The target is a DUF374 domain-containing protein from Acetobacteraceae, possibly a single domain of it. Its site combines a helical surface with adjoining loops, and the binder is a nanobody. All structures and outcomes here are computational predictions, untested by experiment.

Target sequence: MGRRWKRPWRRLGKALLRSRAVTWLPSCYLTLCQRTIRWELRGTEHLRELTDREQGFVLAFWHECLPLMPLAWSAFWQSAQAGVPRKQGLVLVSRSRDGGMIGRMLQRFGLCAVAGSSSRGGTVAARRLLDGLRQGSIAVVVPDGPRGPRRRVSEGAVRLAAMAGVPVVPCAAHALPMHRIGTWDRMLIPLPFARGVAVAGRPILPDGGTAAFHAAVLQDALDMAADRAAEAVCA

Starting nanobody sequence: EVQLVESGGGVVQPGGSLRLSCVASRIILDDYVMAWYRQTPGNQRDWLATISSKGTTTYADSVKGRFTVSRDNAKNTVYLQMNSLRPEDTALYYCRDYYPQYWGQGTLVTVSS

Computed backbone of the complex, before any changes:
Amino acid sequence: MGRRWKRPWRRLGKALLRSRAVTWLPSCYLTLCQRTIRWELRGTEHLRELTDREQGFVLAFWHECLPLMPLAWSAFWQSAQAGVPRKQGLVLVSRSRDGGMIGRMLQRFGLCAVAGSSSRGGTVAARRLLDGLRQGSIAVVVPDGPRGPRRRVSEGAVRLAAMAGVPVVPCAAHALPMHRIGTWDRMLIPLPFARGVAVAGRPILPDGGTAAFHAAVLQDALDMAADRAAEAVCA
Amino acid sequence: EVQLVESGGGVVQPGGSLRLSCVASRIILDDYVMAWYRQTPGNQRDWLATISSKGTTTYADSVKGRFTVSRDNAKNTVYLQMNSLRPEDTALYYCRDYYPQYWGQGTLVTVSS
Repeated sequence: MGRRWKRPWRRLGKALLRSRAVTWLPSCYLTLCQRTIRWELRGTEHLRELTDREQGFVLAFWHECLPLMPLAWSAFWQSAQAGVPRKQGLVLVSRSRDGGMIGRMLQRFGLCAVAGSSSRGGTVAARRLLDGLRQGSIAVVVPDGPRGPRRRVSEGAVRLAAMAGVPVVPCAAHALPMHRIGTWDRMLIPLPFARGVAVAGRPILPDGGTAAFHAAVLQDALDMAADRAAEAVCA
Repeated sequence: EVQLVESGGGVVQPGGSLRLSCVASRIILDDYVMAWYRQTPGNQRDWLATISSKGTTTYADSVKGRFTVSRDNAKNTVYLQMNSLRPEDTALYYCRDYYPQYWGQGTLVTVSS
């Protein structure tokens, strides 16, 4: 009787500890990077003009930049002039355990996770991003994710922006020293105390023409921002 | 301040042709996406054509096959060649960068007998 009763509680306790430990270690690493990486922010005039407006915008970057972008996001808002209201950043995450973990990690950097309520493509999740954009929030989109191919823009970012009537800002970041993971996206993992550069390109307003045309424009702009960040961090 | 200046408008007979120019100052158009719009009184501006920094073009169905957008980066200029003009093409024509910060003053095109 006592052995059977104690096993469910120990199993629950281990699951809770494992879940918190899995979330805690990456969050601590990113917090250390947040506090120690020296950021140079380029193209911020494009972002500050948009943050002064009531309307939101889409912020897009390559999947390879995922570890860097919460850090650059934090650095941008820390550099914001007094009196400029901070816009809410909305990031789409899965409803899985991993998505919930990523959402908790993002909150440490002032980002709000939006969970998909239906499977996979989430018409409800897209509607929440659209509503957020119309209310002045920033929708964060990773156009080559989650499954790639690397540096190929899916049309979702430009379609979302067109539906909301808002621009897309192409962004990239790079850091040195760093380690690239040998995955499909070659994700950039910064080391603590690195030098970081983040680049915001000229906004894209997908007005007129096809989604395919605007996706190609966005893809070129993202590649250009990535090249500029990589070149600047080596200078 | 950035200025976009449209020119080349005028009065033309149906079936005629005009070439509009859009000249930019204080920016270099080489890496800009540029577009043409038109507006009739009391209506919203209608998109016509867009040209990317790499020269790729896209057109509204209403003008496809009749209008051609092109760019000459050495002259910092974007063109709209309008052929087979119709009375319904009568409007004020604007150029704009893809970034929505800048509009030109417009150039009037009138197609009438």

Residues are numbered sequentially along each chain, not by an antibody scheme. The site centres on the target's loop from Arg202 to Thr210 and the following helix, which bears Phe213 and His214, with Glu49 and Leu50 nearby. Each round modifies the incumbent, the best design so far, and is compared with it.

## Round 1: Leu29→Asp

In the Leu29→Asp variant, predicted recognition of the target is better. Neither side chain holds a steady contact from this CDR1 position, so the effect may be indirect. The binder's Asp30 now rests against target Met224 and its Tyr99 against target Arg53, while its Val33 leaves target Val217. The variant becomes the incumbent.

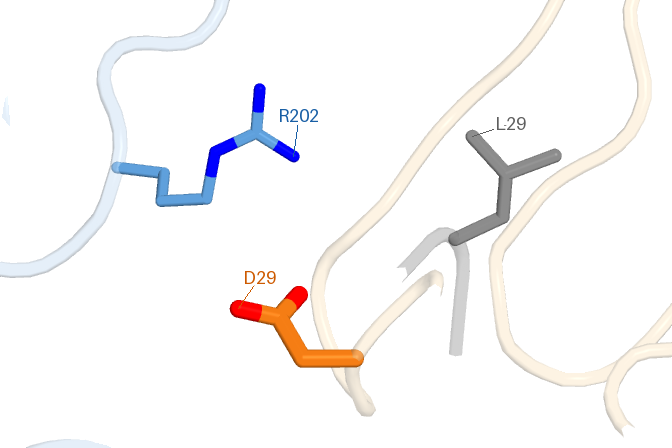
Leu29→Asp near target Arg202, with the old binder laid onto the new pose, the old side chain gray, the new one orange and target residues blue. Dashes in these pictures mark polar contacts in a single prediction; some don't hold up in repeat predictions, and the text doesn't count them.

## Round 2: Tyr32→Phe

The predicted outcome of Tyr32→Phe for engagement of the target is essentially no change. Both rings lie against target Arg202, suggesting that the hydroxyl adds little at this CDR1 position. Tyr32 stays.

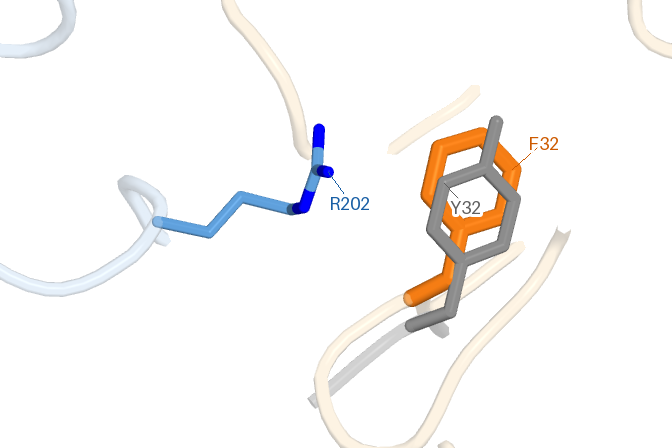
Tyr32→Phe beside target Arg202.

## Round 3: Thr56→Leu

Following Thr56→Leu, the modelled complex is more stable. Both CDR2 residues contact target Phe213, but leucine offers the ring more nonpolar surface, a plausible source of the gain. The binder's Thr58 also reaches target Gly209, although its Lys54 loses a salt bridge to target Asp220. Leu56 is carried forward.

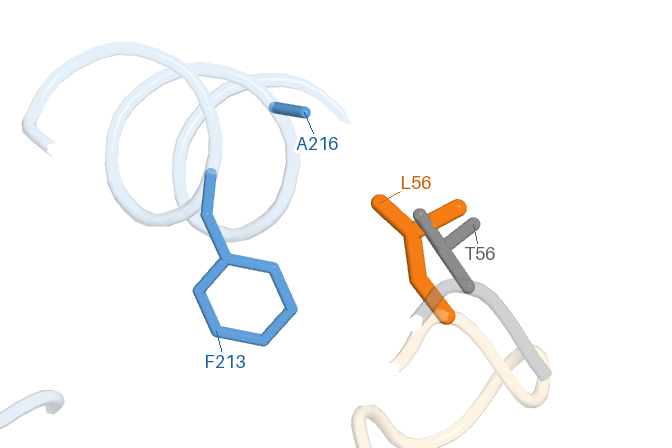
Thr56→Leu with target Phe213 and Ala216.

## Round 4: Tyr98→Ile and Gln101→Tyr

With Tyr98→Ile and Gln101→Tyr in CDR3, predicted recognition is intact. Tyr98 sits against target Ile204, Leu205 and His214 and hydrogen-bonds to the histidine, whereas the smaller isoleucine only grazes this area. Gln101 merely brushes target Arg53, but Tyr101 leans on target Glu49 and hydrogen-bonds to it. A loss and a gain may be cancelling, and neither substitution is kept.

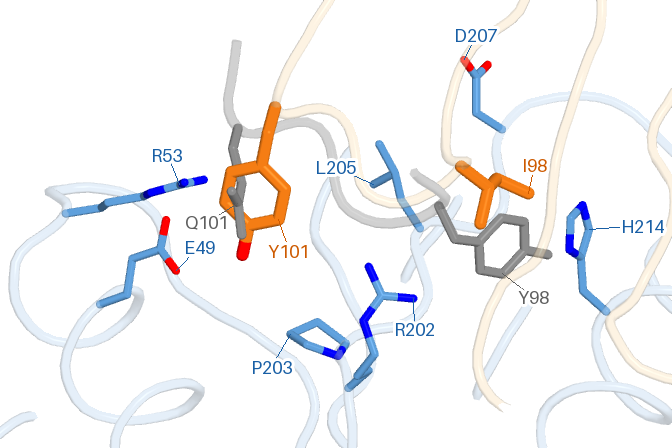
Tyr98→Ile and Gln101→Tyr among target residues including Glu49, Leu205 and His214.

## Round 5: Thr58→Asp and Gln101→Gly

The computed outcome of Thr58→Asp with Gln101→Gly is improved engagement. In CDR2, Thr58 lies against target Gly209 and Phe213. Asp58 keeps the Phe213 contact and hydrogen-bonds to the backbone and side chain of target Thr210, well-suited partners for a carboxylate. Gly101 gives up the glutamine's marginal contact.

Elsewhere, the binder's Thr50 gains a hydrogen bond to the backbone of target Gly208, and its Asp31 replaces its Asp97 in a salt bridge with target Arg202. Credit cannot be divided between the substitutions, and both enter the incumbent.

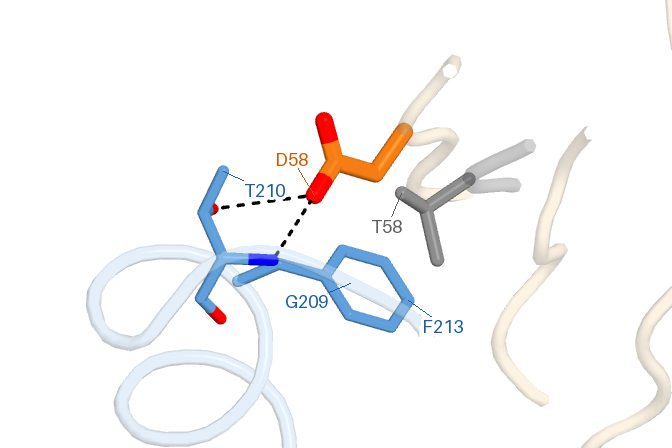
Thr58→Asp with target Gly209, Thr210 and Phe213.

## Round 6: Tyr32→Gln and Asp58→Val

Following Tyr32→Gln and Asp58→Val, the complex is predicted to be about equally stable. Gln32 rests on target Arg202 as the tyrosine does. Val58 keeps Phe213 but forfeits the hydrogen bonds to target Thr210. Compensation may come from the binder's Val33, now against target Phe213 and Val217, and its Trp47, now hydrogen-bonded to the target's Gly208 backbone. The Thr210 bonds thus appear dispensable in this combination. The incumbent stands.

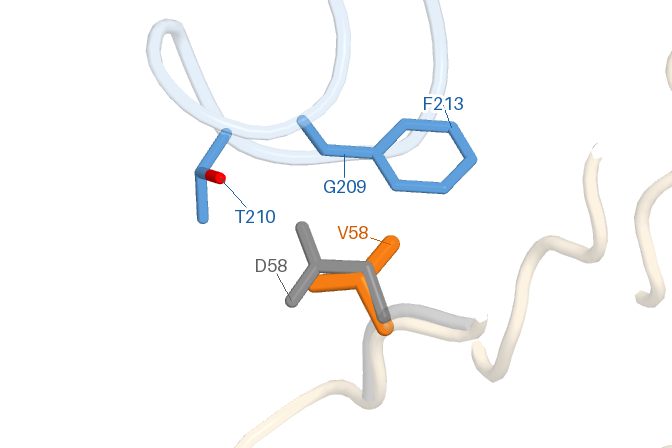
Asp58→Val with target Gly209, Thr210 and Phe213.

## Round 7: Leu56→Phe and Tyr99→Ala

In the variant with Leu56→Phe and Tyr99→Ala, predicted recognition is far poorer. Phe56 contacts target Ala216 instead of Phe213. In CDR3, Tyr99 lies against target Pro167 and Pro203, while alanine only skims Arg202 and Pro203. The binder's Asp97 again takes the Arg202 salt bridge from Asp31, and its Thr50 loses the Gly208 bond. Either substitution could be costly, as each removes nonpolar packing, and both are discarded.

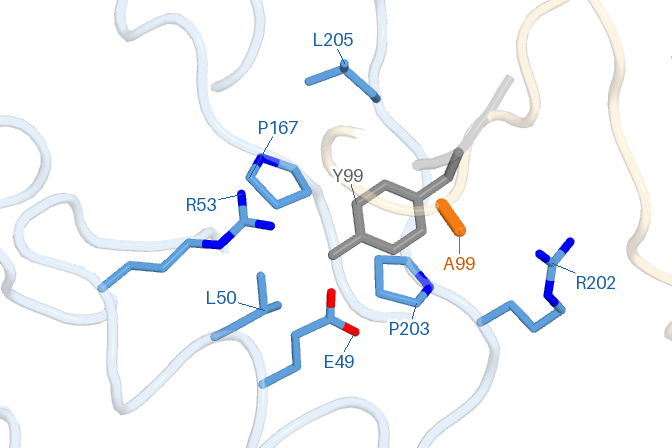
Tyr99→Ala among target residues including Pro167, Arg202 and Pro203.

## Round 8: Tyr99→Asn

The predicted outcome of Tyr99→Asn is a loss of engagement. The short amide leaves both target prolines and scarcely reaches Arg202. The salt bridge switch and the loss of the Gly208 bond recur, and the binder's Asp30 parts from target Met224. This single substitution suggests that the tyrosine's packing matters, and Tyr99 is retained.

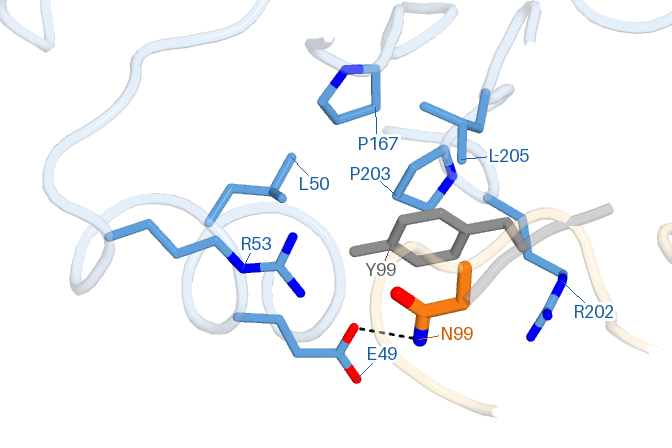
Tyr99→Asn near target Pro167, Arg202 and Pro203.

## Round 9: Tyr99→His

Following Tyr99→His, the modelled complex is less stable. Histidine hydrogen-bonds to target Glu49 and rests on Arg202, but loses the proline contacts. Again the binder's Asp97 displaces Asp31 at Arg202 and the Gly208 bond disappears. A smaller, more polar ring seems an inadequate replacement, so the incumbent is unchanged.

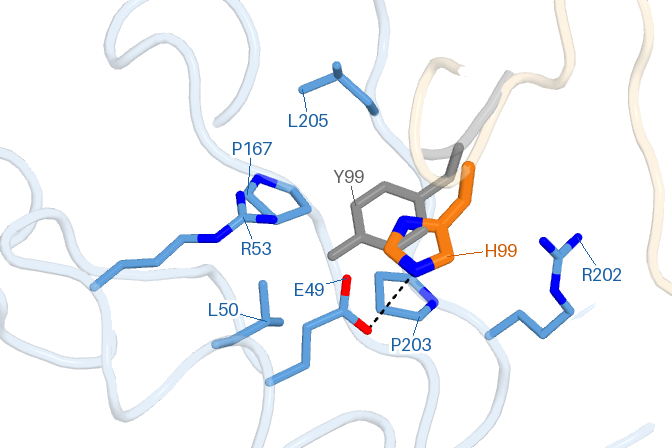
Tyr99→His near target Glu49, Pro167, Arg202 and Pro203.

## Round 10: Tyr99→Glu

In the Tyr99→Glu variant, computed recognition is poorer. Glutamate forms a salt bridge with target Arg202 but brings its negative charge close to target Glu49. The binder's Tyr32 gains a hydrogen bond to Arg202, while its Thr50 loses the one to Gly208. Repulsion may contribute, but lost packing against the prolines is shared by all these replacements and is the likelier general cause. Tyr99 remains.

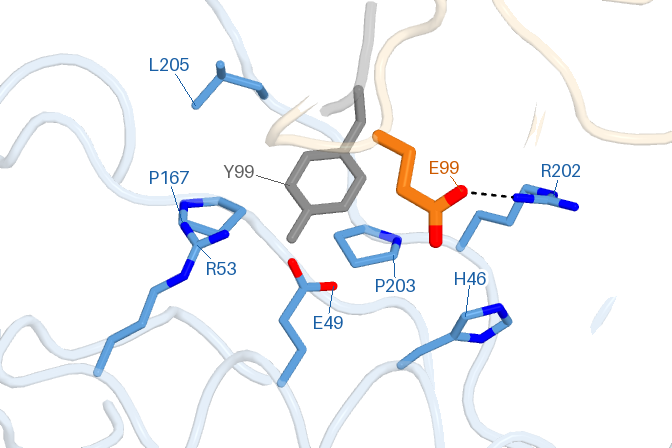
Tyr99→Glu with target residues including Glu49, Arg202 and Pro203.

## Round 11: Pro100→Gly

The predicted outcome of Pro100→Gly is no real change in engagement. Neither CDR3 residue contacts the target steadily. Perhaps because glycine loosens the loop, the neighbouring Tyr99 gains contact with target Arg202 and Ile204, while the binder's Asp31 and Tyr32 let go of Arg202. The substitution is not adopted.

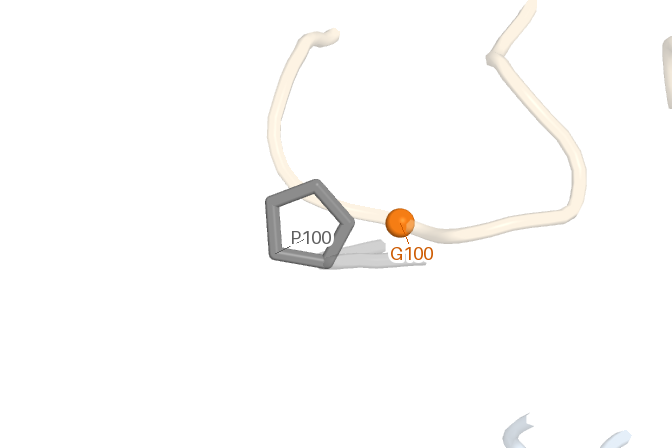
Pro100→Gly, with no target residue close enough to be drawn.

## Round 12: Val33→Ile

Following Val33→Ile, predicted stability is about the same. The longer CDR1 side chain turns a glancing contact with target Val217 into proper packing. The binder's Leu56 also reaches target Ala216, but its Thr50 loses the Gly208 bond. With no net benefit, the incumbent keeps Val33.

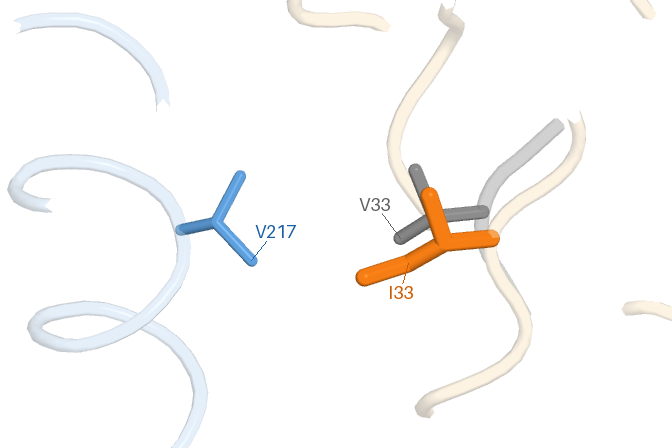
Val33→Ile beside target Val217.

## Round 13: Thr50→Val and Asp58→Leu

With Thr50→Val and Asp58→Leu in CDR2, predicted recognition is far poorer. Val50 still contacts target Phe213 but lacks the hydroxyl to bond with Gly208. Leu58 lies against target Gly209, Thr210 and Phe213 without aspartate's hydrogen bonds. The binder's Ser52 leaves Phe213, and its Tyr99 gains target Leu50.

Rounds 6 and 12 tolerate the loss of the Thr210 and Gly208 bonds separately. Losing them together may leave the target loop's polar groups unsatisfied, though a poor fit of either new side chain is also possible. Neither is kept.

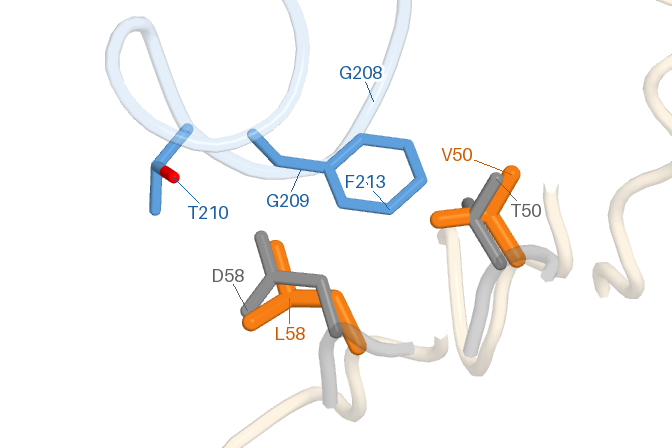
Thr50→Val and Asp58→Leu with target Gly208, Gly209, Thr210 and Phe213.

## Round 14: Val33→Ile and Met34→Ile

The computed outcome of Val33→Ile with Met34→Ile is an improvement in engagement. Ile33 only grazes target Ile204 and Val217, and position 34 has no steady contact before or after. The binder's Leu56 gains target Ala216, its Tyr99 trades target Pro167 for Leu50, its Ser52 leaves Phe213, and its Thr50 loses the Gly208 bond.

Since Val33→Ile alone is neutral, Ile34 appears to matter, alone or with its neighbour. The contacts offer no clear explanation, though it may alter how CDR1 is supported. Both substitutions are carried forward.

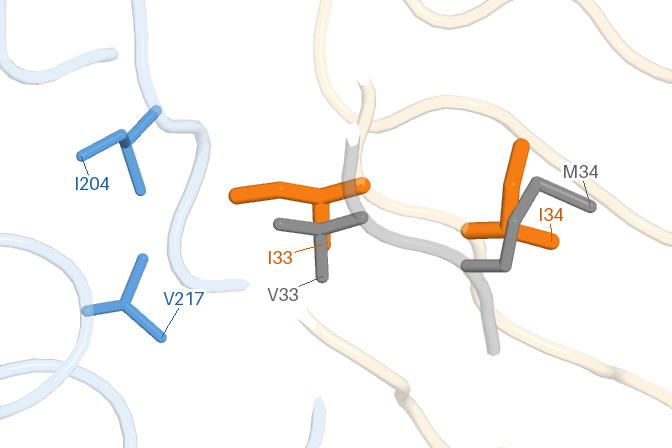
Val33→Ile and Met34→Ile with target Ile204 and Val217.

## Round 15: Ile33→Asn and Thr50→Ile

Following Ile33→Asn and Thr50→Ile, the modelled complex is less stable. Asn33 only brushes target Val217, and Ile50 contacts target Phe213 as threonine does. The binder's Ser52 regains Phe213, but its Leu56 leaves target Ala216, its Arg96 loses a salt bridge to target Asp207, and its Tyr99 loses a hydrogen bond to target Glu49. A polar amide by a nonpolar patch, or extra bulk at position 50, could shift the pose. Both substitutions are discarded.

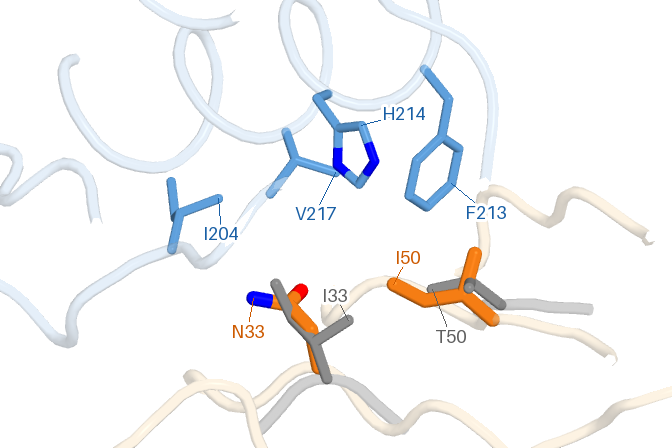
Ile33→Asn and Thr50→Ile with target Ile204, Phe213, His214 and Val217.

## Resulting design

The best design is that of round 14, which combines Leu29→Asp, Val33→Ile, Met34→Ile, Thr56→Leu, Thr58→Asp and Gln101→Gly. It is predicted to engage the target far better than the starting nanobody, and its interface is modelled with confidence.

Final nanobody sequence: EVQLVESGGGVVQPGGSLRLSCVASRIIDDDYIIAWYRQTPGNQRDWLATISSKGLTDYADSVKGRFTVSRDNAKNTVYLQMNSLRPEDTALYYCRDYYPGYWGQGTLVTVSS

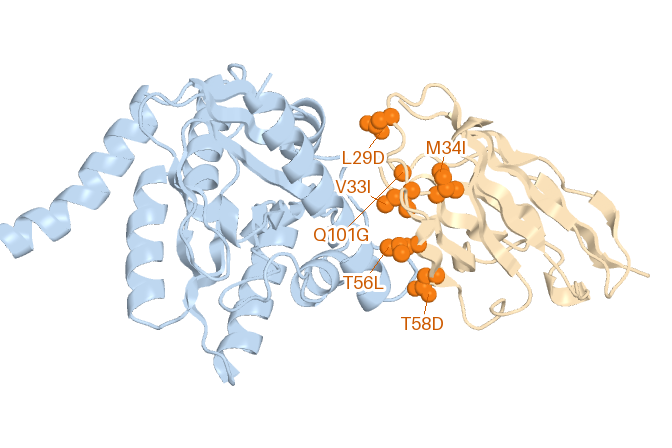
The final complex, with the target pale blue, the binder pale orange and side chains that differ from the start as orange spheres.

## What the predictions favor

The predictions most clearly favor tyrosine at binder position 99, where it finally packs against target Glu49, Leu50 and Pro203 and hydrogen-bonds to Glu49. Smaller or charged replacements are best avoided, even those offering new polar bonds.

Around target Phe213, they favor leucine at binder position 56, with threonine at 50 and aspartate at 58 keeping polar groups beside the Gly208–Thr210 loop. Making both 50 and 58 hydrophobic is strongly disfavored, and both variants lacking Thr50 fare worse, although neither isolates it.

The binder's Tyr98 covers target Ile204, Leu205 and His214, and its Trp47 lies over Gly208 and Gly209. Its Tyr37 and Arg96 provide a hydrogen bond and a salt bridge to target Asp207, though none of these four is varied alone. In CDR1, acidic side chains suit the target's arginines, with Asp29 finally pairing with Arg202 and Asp31 with Arg228, and isoleucines at 33 and 34 are favored as a pair. Binder positions 32 and 100 tolerate the substitutions tried.